User: The target is Gene product 88 domain-containing protein.

Target sequence: MTATTILLSEMIADFVKDCDKRKAPKLFRIHWDGDFFSPTYVAAWARVIRDNPDVQFWAYTRVQTAAVYLHSQKLSNLALYFSADPDNVDVARFLEGKGIRIAYVDTTFAQGKALFPKAVRCPENNKAIDLISDKGSACARCGLCVNGRNNVLFSTTKK

Starting minibinder: QRLTIEEAKERVRKVFKEYREAGSSNEEAKIAAYEVYSKLMDEYGEDDPEFDRELTEVMMEILSQ

Backbone model:
């Protein structure tokens, strides 16, 4: 077990302990504002996700090699998306062909739907649900990204 | 001297095979191959779509074993 794996395992154990104290759902987004930066780090996350089946993880990545590795690990508690836009859409289509979920962003939902016809518009981004409610944050209430069942569309103009 | 796609594929496959023959677990061998794959993609994949796709297919083949 690498030092990176140990540190991540300890972080998740603390998260679980806090969830238990608060009776909160064990939903963990990997990299709120970062990405997978090395193969050692990616492999460490795969181990930690596998070892914590009671936690549902979800992640977006622009790193193709990370998406390939994590997808291959068949982690039932990970909803993984390759982050795509018009600049990398050819890579995204290749990865989608291999079974990897895509989170696609364009200026409008229609442009994304044309490229990914079976994708579902993010309900928060599409203004279909409120950001704040007495049931928690929009992503936790929606479950779309957390469940990992569909490609997801985002729009920079929300139109 | 730039590495050819066939040389890159051989390196990734060879690392996996060598780890397995040395008695490493399947997962350890996959991680070793993945590290080589990731480095080669960083060095050569960005400017060469065919290299990118073909090396990724080899890596997926290994990861499926």
């Amino acid at each position: 077990m690498t030092a990176t794996t140990i540190l991540l395992s300890e972080m998740i154990a603390d998260f679980v302990k806090d969830c238990d104290k608060r009776k909160a759902p064990k939903l963990f987004r990997i990299h709120w504002d970062g990405d997978f930066f090395s193969p050692t780090y990616v492999a460490a996350w795969a181990r930690v996700i596998r070892d914590n089946p009671d936690v549902q993880f979800w992640a977006y990545t622009r790193v193709q090699t990370a998406a390939v590795y994590l997808h291959s690990q068949k982690l039932s508690n990970l909803a993984l998306y390759f982050s795509a836009d018009p600049d990398n859409v050819d890579v995204a289509r290749f990865l989608e062909g291999k079974g990897i979920r895509i989170a696609y962003v364009d200026t409008t939902f229609a442009q994304g739907k044309a490229l990914f016809p079976k994708a579902v518009r993010c309900p928060e981004n599409n203004k279909a649900i409120d950001l704040i409610s007495d049931k928690g944050s929009a992503c936790a209430r929606c479950g779309l990204c957390v469940n990992g069942r569909n490609n997801v569309l985002f729009s920079t103009t929300k139109k | 001297q730039r590495l050819t796609i066939e040389e890159a594929k051989e390196r990734v496959r060879k690392v996996f095979k060598e780890y397995r023959e040395a008695g490493s677990s399947n997962e350890e061998a996959k991680i070793a191959a993945y590290e080589v794959y990731s480095k080669l993609m960083d060095e050569y994949g960005e400017d060469d779509p065919e290299f990118d796709r073909e090396l990724t297919e080899v890596m997926m083949e290994i990861l499926s074993q």

Advisor: All structures and effects described here come from comparing computed models, and none is measured.

User: What does E27T do to the binder?

Advisor: It is predicted to be strongly deleterious. Glu27, on the binder's second helix, hydrogen-bonds to the target's Tyr69. Threonine may be too short to reach that partner, although the model cannot place this design reliably enough to tell. The starting sequence remains the working design.

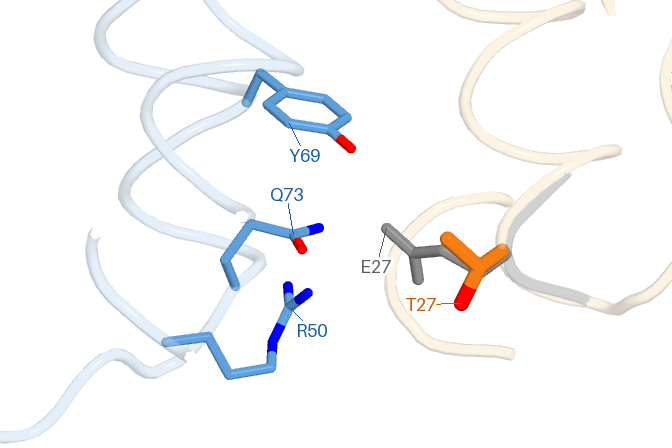
E27T laid onto the earlier pose, with the old side chain gray, the new one orange, and target residues Arg50, Tyr69 and Gln73 blue. These views use one predicted model apiece and draw its polar contacts as dashes; the description keeps to bonds found in a majority of the models.

User: What about Y34K, on the same helix?

Advisor: The predicted effect is negative, and the binding position becomes uncertain. Tyr34 lies against the target's Pro39, Val42, Thr65 and Tyr69 and hydrogen-bonds to the Thr65 backbone. A flexible, charged lysine is probably a poor substitute for a ring on this largely nonpolar patch.

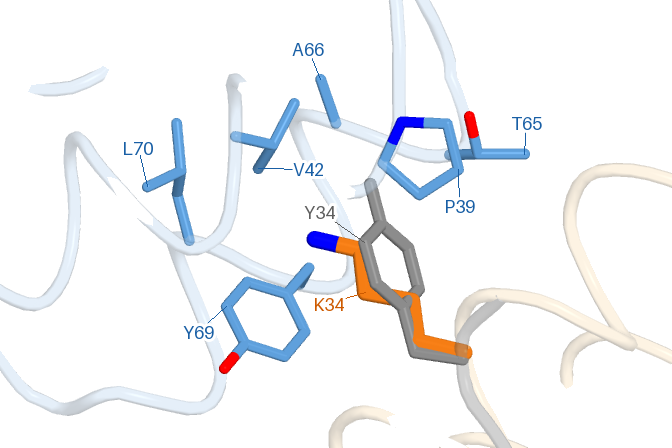
Y34K superimposed on the earlier pose, near target Pro39, Val42, Thr65 and Tyr69.

User: And R53Y, on the third helix?

Advisor: This swap is predicted to improve binding greatly, and it joins the working design. Both arginine and tyrosine touch the target's Phe94, but an aromatic ring may fit that neighbor better. Elsewhere, binder Ile31 gains contact with target Tyr69, while binder Tyr34 loses its hydrogen bond to Thr65.

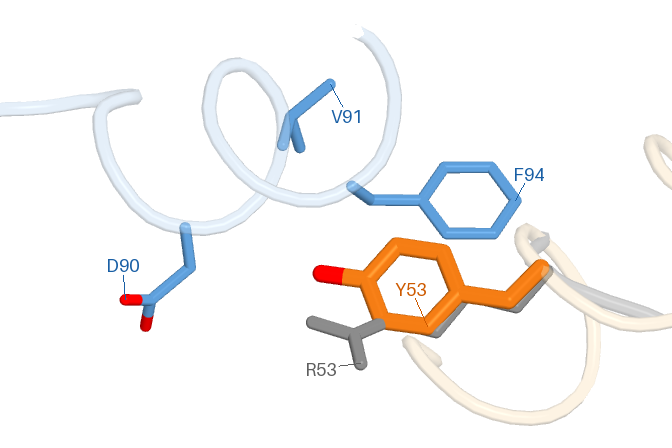
R53Y beside target Asp90, Val91 and Phe94.

User: How does L63N compare with that design?

Advisor: It is predicted to be very damaging. Leu63, late in the third helix, rests against the target's Tyr69 and Ser72. Asparagine is similar in size but polar, so it likely gives up a hydrophobic contact. No dependable arrangement of the complex emerges.

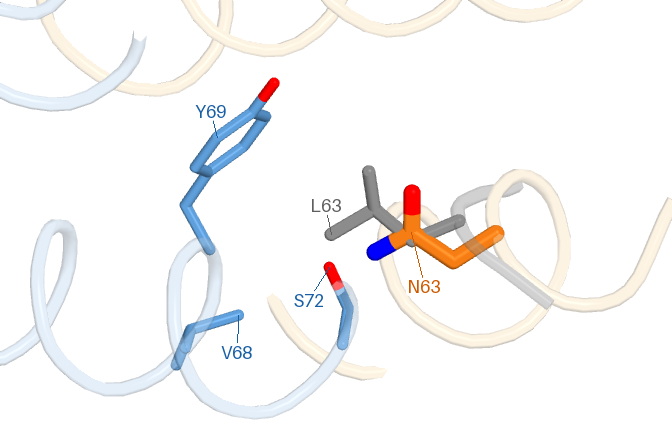
L63N laid onto the earlier pose, by target Val68, Tyr69 and Ser72.

User: What happens with E57Q?

Advisor: The predicted effect is strongly negative. Glu57, midway along the third helix, touches the target's Phe94 and Lys98 and forms a salt bridge with the lysine. Glutamine keeps the shape and removes the charge, which suggests the charge matters, though the new complex is too uncertain to inspect.

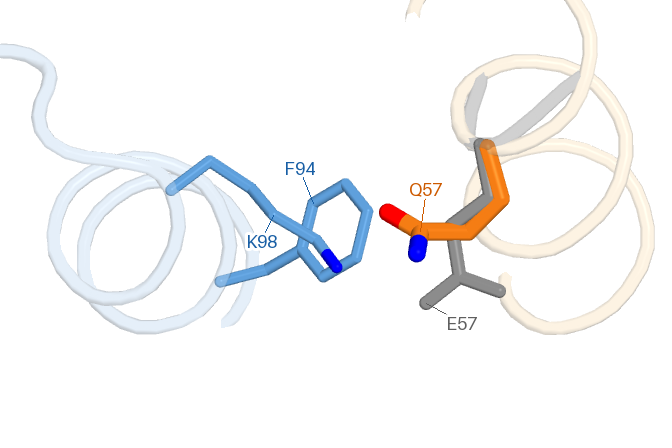
E57Q overlaid on the earlier pose, with target Phe94 and Lys98.

User: Back at position 27, what does E27Y do?

Advisor: It is predicted to impair binding severely and leaves the docking in doubt. In the working design, Glu27 only grazes the target's Arg50, so its contacts do not explain so large a loss. With threonine also faring badly, the negative charge may be useful here.

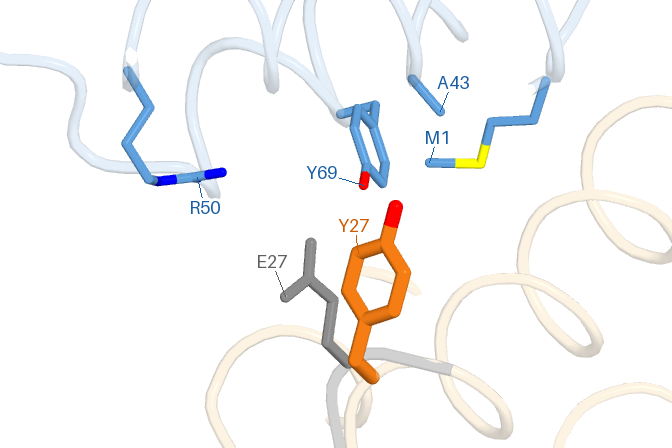
E27Y with target Met1, Ala43, Arg50 and Tyr69.

User: And E57W?

Advisor: This design is predicted to be highly deleterious, with no trustworthy placement on the target. Tryptophan could in principle lie against Phe94, but it cannot replace the salt bridge to Lys98. Like glutamine, it points to a need for an acidic side chain.

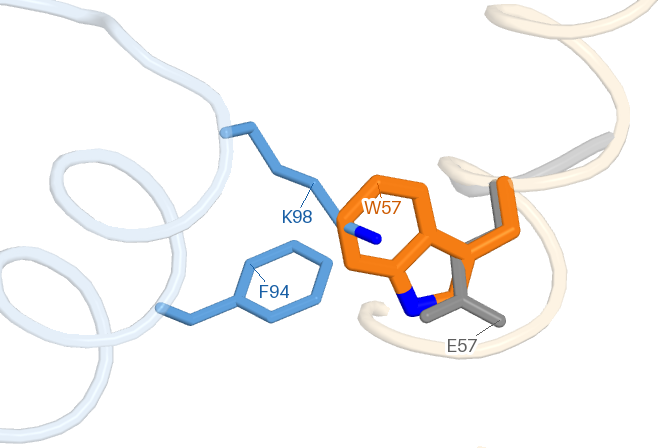
E57W superimposed on the earlier pose, next to target Phe94 and Lys98.

User: How does L63I fare?

Advisor: Its predicted effect is strongly negative, and the model cannot settle how the proteins meet. Isoleucine is as hydrophobic as leucine, but it branches closer to the backbone and suits helices less well. The contact with target Tyr69 and Ser72 therefore seems to depend on shape as well as hydrophobicity.

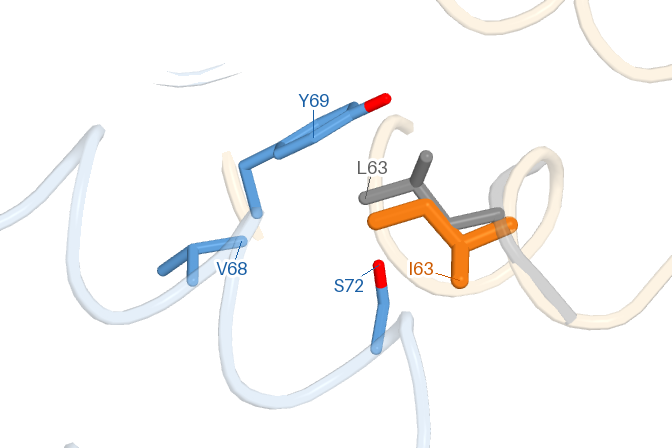
L63I laid onto the earlier pose, near target Val68, Tyr69 and Ser72.

User: What about Y34F?

Advisor: It is predicted to be beneficial, so the working design now carries R53Y+Y34F. Phenylalanine covers the same target residues: Pro39, Val42, Thr65 and Tyr69. The tyrosine had already lost its hydrogen bond, so removing the hydroxyl may cost little. The contacts do not explain the gain itself, since the only change is that binder Ile31 leaves Tyr69.

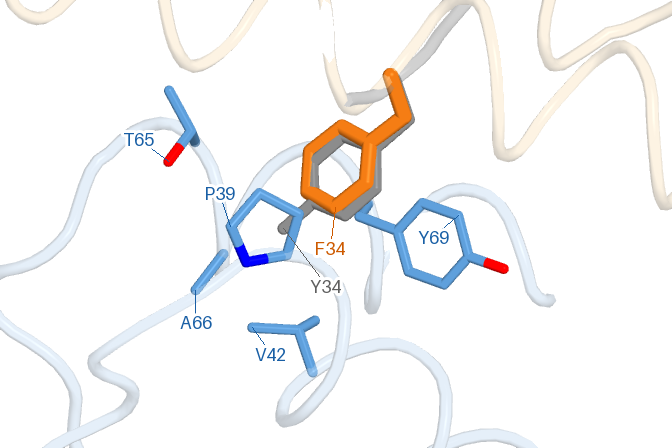
Y34F among target Pro39, Val42, Thr65, Ala66 and Tyr69.

User: What does P49R do?

Advisor: The swap is predicted to be advantageous and is carried forward. Pro49, near the start of the third helix, has no lasting contact with the target. Arginine reaches the target's Asp90 and Val91 and forms a salt bridge with the aspartate, which plausibly helps by extending the interface.

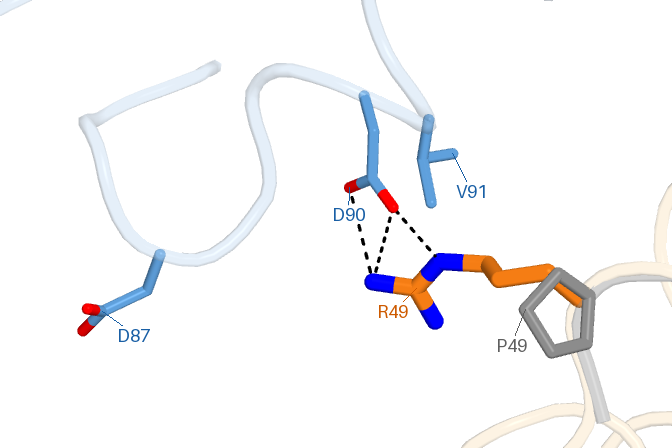
P49R with target Asp87, Asp90 and Val91.

User: What if F34Y now puts the tyrosine back?

Advisor: That is predicted to be neutral, and Phe34 stays. Tyrosine touches the same four target residues and regains the hydrogen bond to the Thr65 backbone, while binder Ile31 returns to Tyr69. These extra contacts bring no clear benefit, and phenylalanine's earlier edge appears to depend on the surrounding sequence.

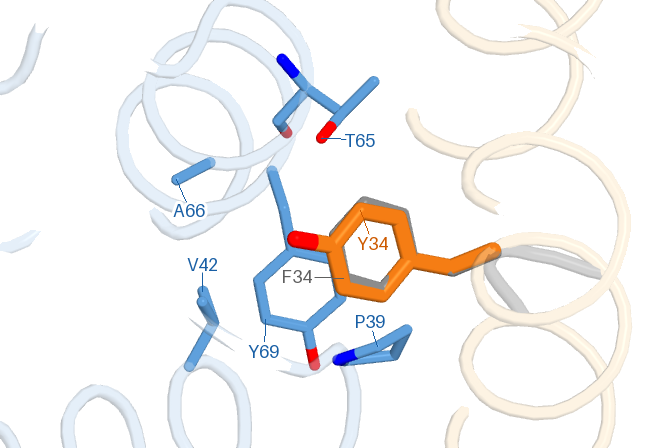
F34Y beside target Pro39, Val42, Thr65 and Tyr69.

User: And D52N?

Advisor: It is predicted to be tolerated, with essentially no change, so the working design keeps Asp52. Aspartate and asparagine both hydrogen-bond from the third helix to the target's Gln64. That partner is uncharged, which may be why the binder's charge is dispensable here.

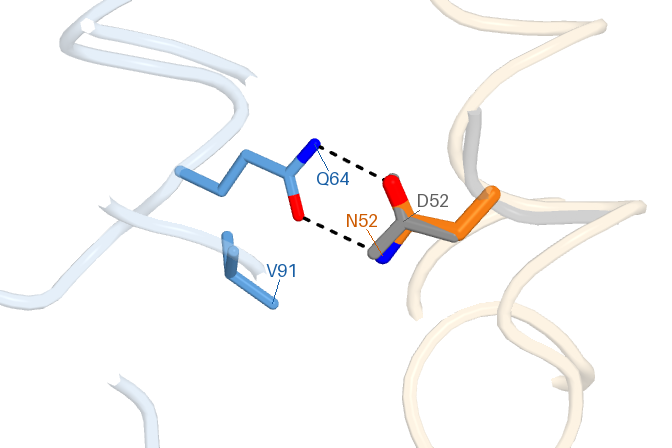
D52N near target Gln64 and Val91.

User: How does R49N turn out?

Advisor: It is predicted to impair binding sharply. Asparagine makes no persistent target contact, losing the salt bridge to Asp90 and the packing against Asp90 and Val91. Binder Asp52 also loses its hydrogen bond to Gln64. Arginine's reach and positive charge are the likely missing ingredients.

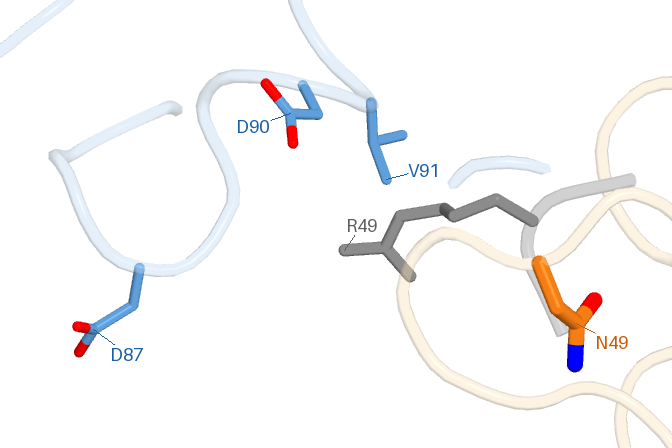
R49N with target Asp87, Asp90 and Val91.

User: What is the effect of D52T?

Advisor: The predicted effect is large and negative. Threonine only brushes the target's Gln64, without the hydrogen bond, and binder Glu57 loses its packing against Lys98. Since asparagine is tolerated, this position seems to need a polar group reaching farther than threonine's hydroxyl.

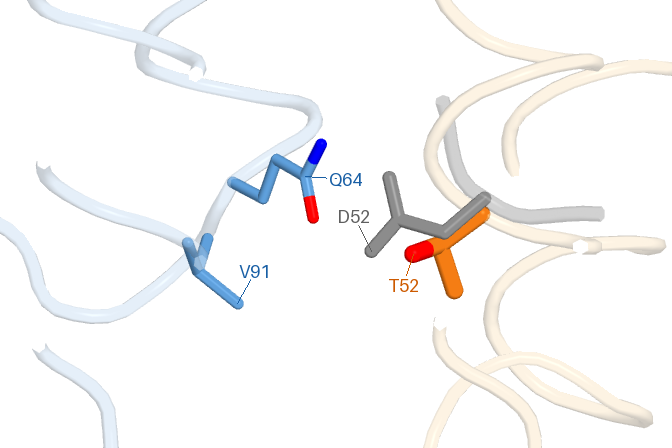
D52T next to target Gln64 and Val91.

User: What about Y37W, on the second helix?

Advisor: It is predicted to be deleterious. Tyr37 sits against the target's Thr65. Tryptophan keeps that contact and adds Val68, and binder Glu35 gains a hydrogen bond to target Thr40. These gains do not account for the result, although the larger ring might fit awkwardly.

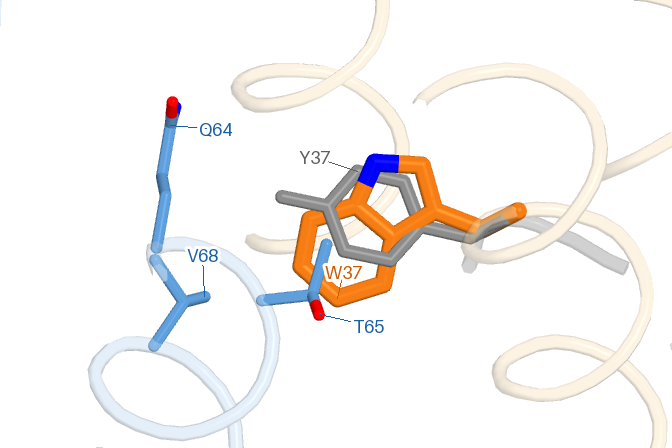
Y37W by target Gln64, Thr65 and Val68.

User: And F34H?

Advisor: This swap is predicted to be severely damaging. The modelled binder adopts a different pose, with His34 against the target's Val120 and Leu144 instead of the patch around Pro39 and Tyr69. Histidine's smaller, more polar ring probably anchors the original site less well than phenylalanine or tyrosine.

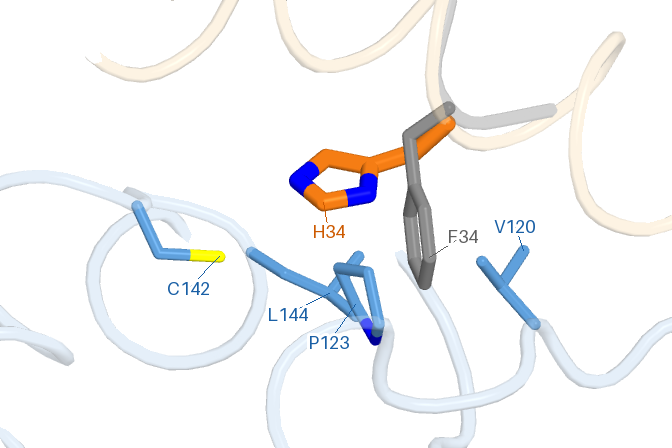
F34H with the old binder laid onto the new pose, near target Val120, Pro123, Cys142 and Leu144.

User: What does Y53L do?

Advisor: It is predicted to impair binding greatly. In the current working design, Tyr53 both touches the target's Phe94 and hydrogen-bonds to the Asp90 backbone. Leucine contacts Phe94 and Val91 but cannot make that bond. Binder Leu63 gains target Val68, while binder Ile31 and Glu57 lose packing against Ala43 and Lys98, respectively. Hydrophobic bulk alone appears insufficient.

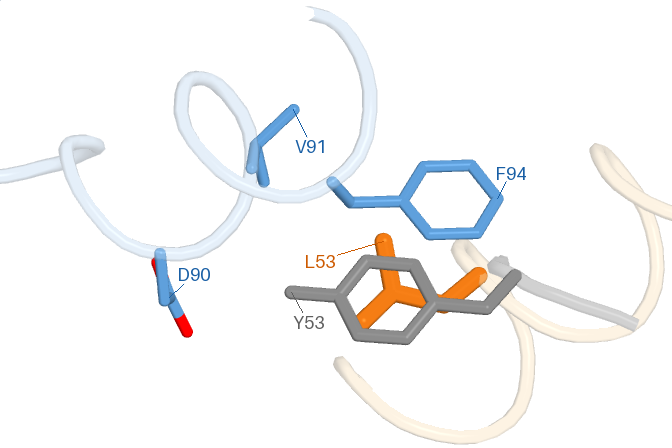
Y53L among target Asp90, Val91 and Phe94.

User: And Y53A?

Advisor: The predicted effect is strongly negative. Alanine still touches the target's Phe94, but the bond to Asp90 disappears, as does binder Thr56's hydrogen bond to target Gln64. Every residue tried at 53 contacts Phe94, so tyrosine's advantage probably lies in its ring, its hydroxyl, or both.

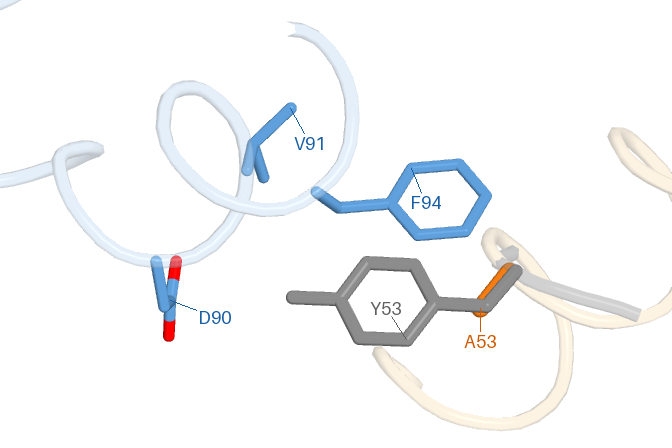
Y53A with target Asp90, Val91 and Phe94.

User: How does M60Y fare?

Advisor: It is predicted to be damaging. Met60, on the third helix, lies against the target's Val68 and Lys98. Tyrosine retains both and adds a hydrogen bond to His71, but neighboring binder Glu57 loses its packing against Phe94 and Lys98. The rigid ring may disturb a spot that flexible methionine accommodates.

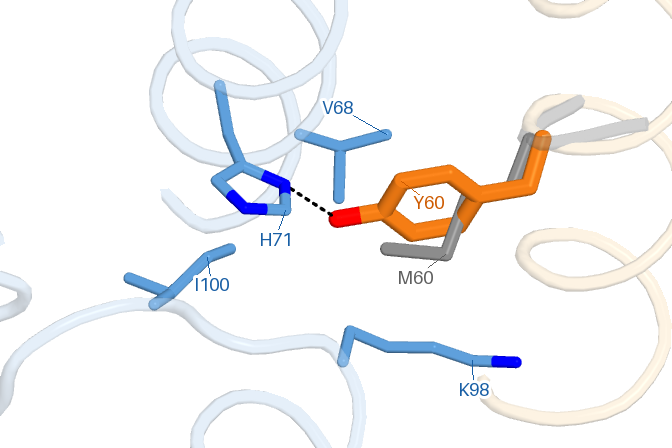
M60Y near target Val68, His71, Lys98 and Ile100.

User: Which design is best overall?

Advisor: The working design with Y34F+P49R+R53Y. It is predicted to improve binding greatly over the start, and its interface is modelled with confidence.

Final sequence: QRLTIEEAKERVRKVFKEYREAGSSNEEAKIAAFEVYSKLMDEYGEDDREFDYELTEVMMEILSQ

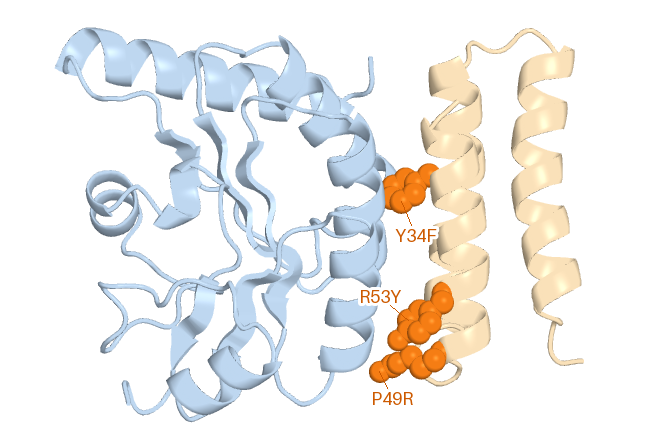
The whole final complex, with the target pale blue, the binder pale orange and the side chains that differ from the start as orange spheres.

User: What does this target want from a binder?

Advisor: On the binder's second helix, the predictions favor phenylalanine or tyrosine at 34, covering target Pro39, Val42, Thr65 and Tyr69. They prefer Tyr37 to tryptophan and retain Glu27, whose role is unclear.

On the third helix, they favor Arg49 and Glu57 opposite the target's Asp90 and Lys98, and Tyr53 against Phe94 with a hydrogen bond to the Asp90 backbone. Aspartate or asparagine at 52 suits target Gln64, Met60 suits Val68 and Lys98, and Leu63 suits Tyr69 and Ser72. Binder Ile31, Glu35, Met41 and Thr56 also make contacts but are not varied.

The predictions disfavor removing either salt bridge, putting lysine or histidine at 34, shrinking 53, or using threonine at 52. Even isoleucine is a poor replacement for Leu63, and larger side chains at 37 and 60 add contacts yet weaken predicted binding.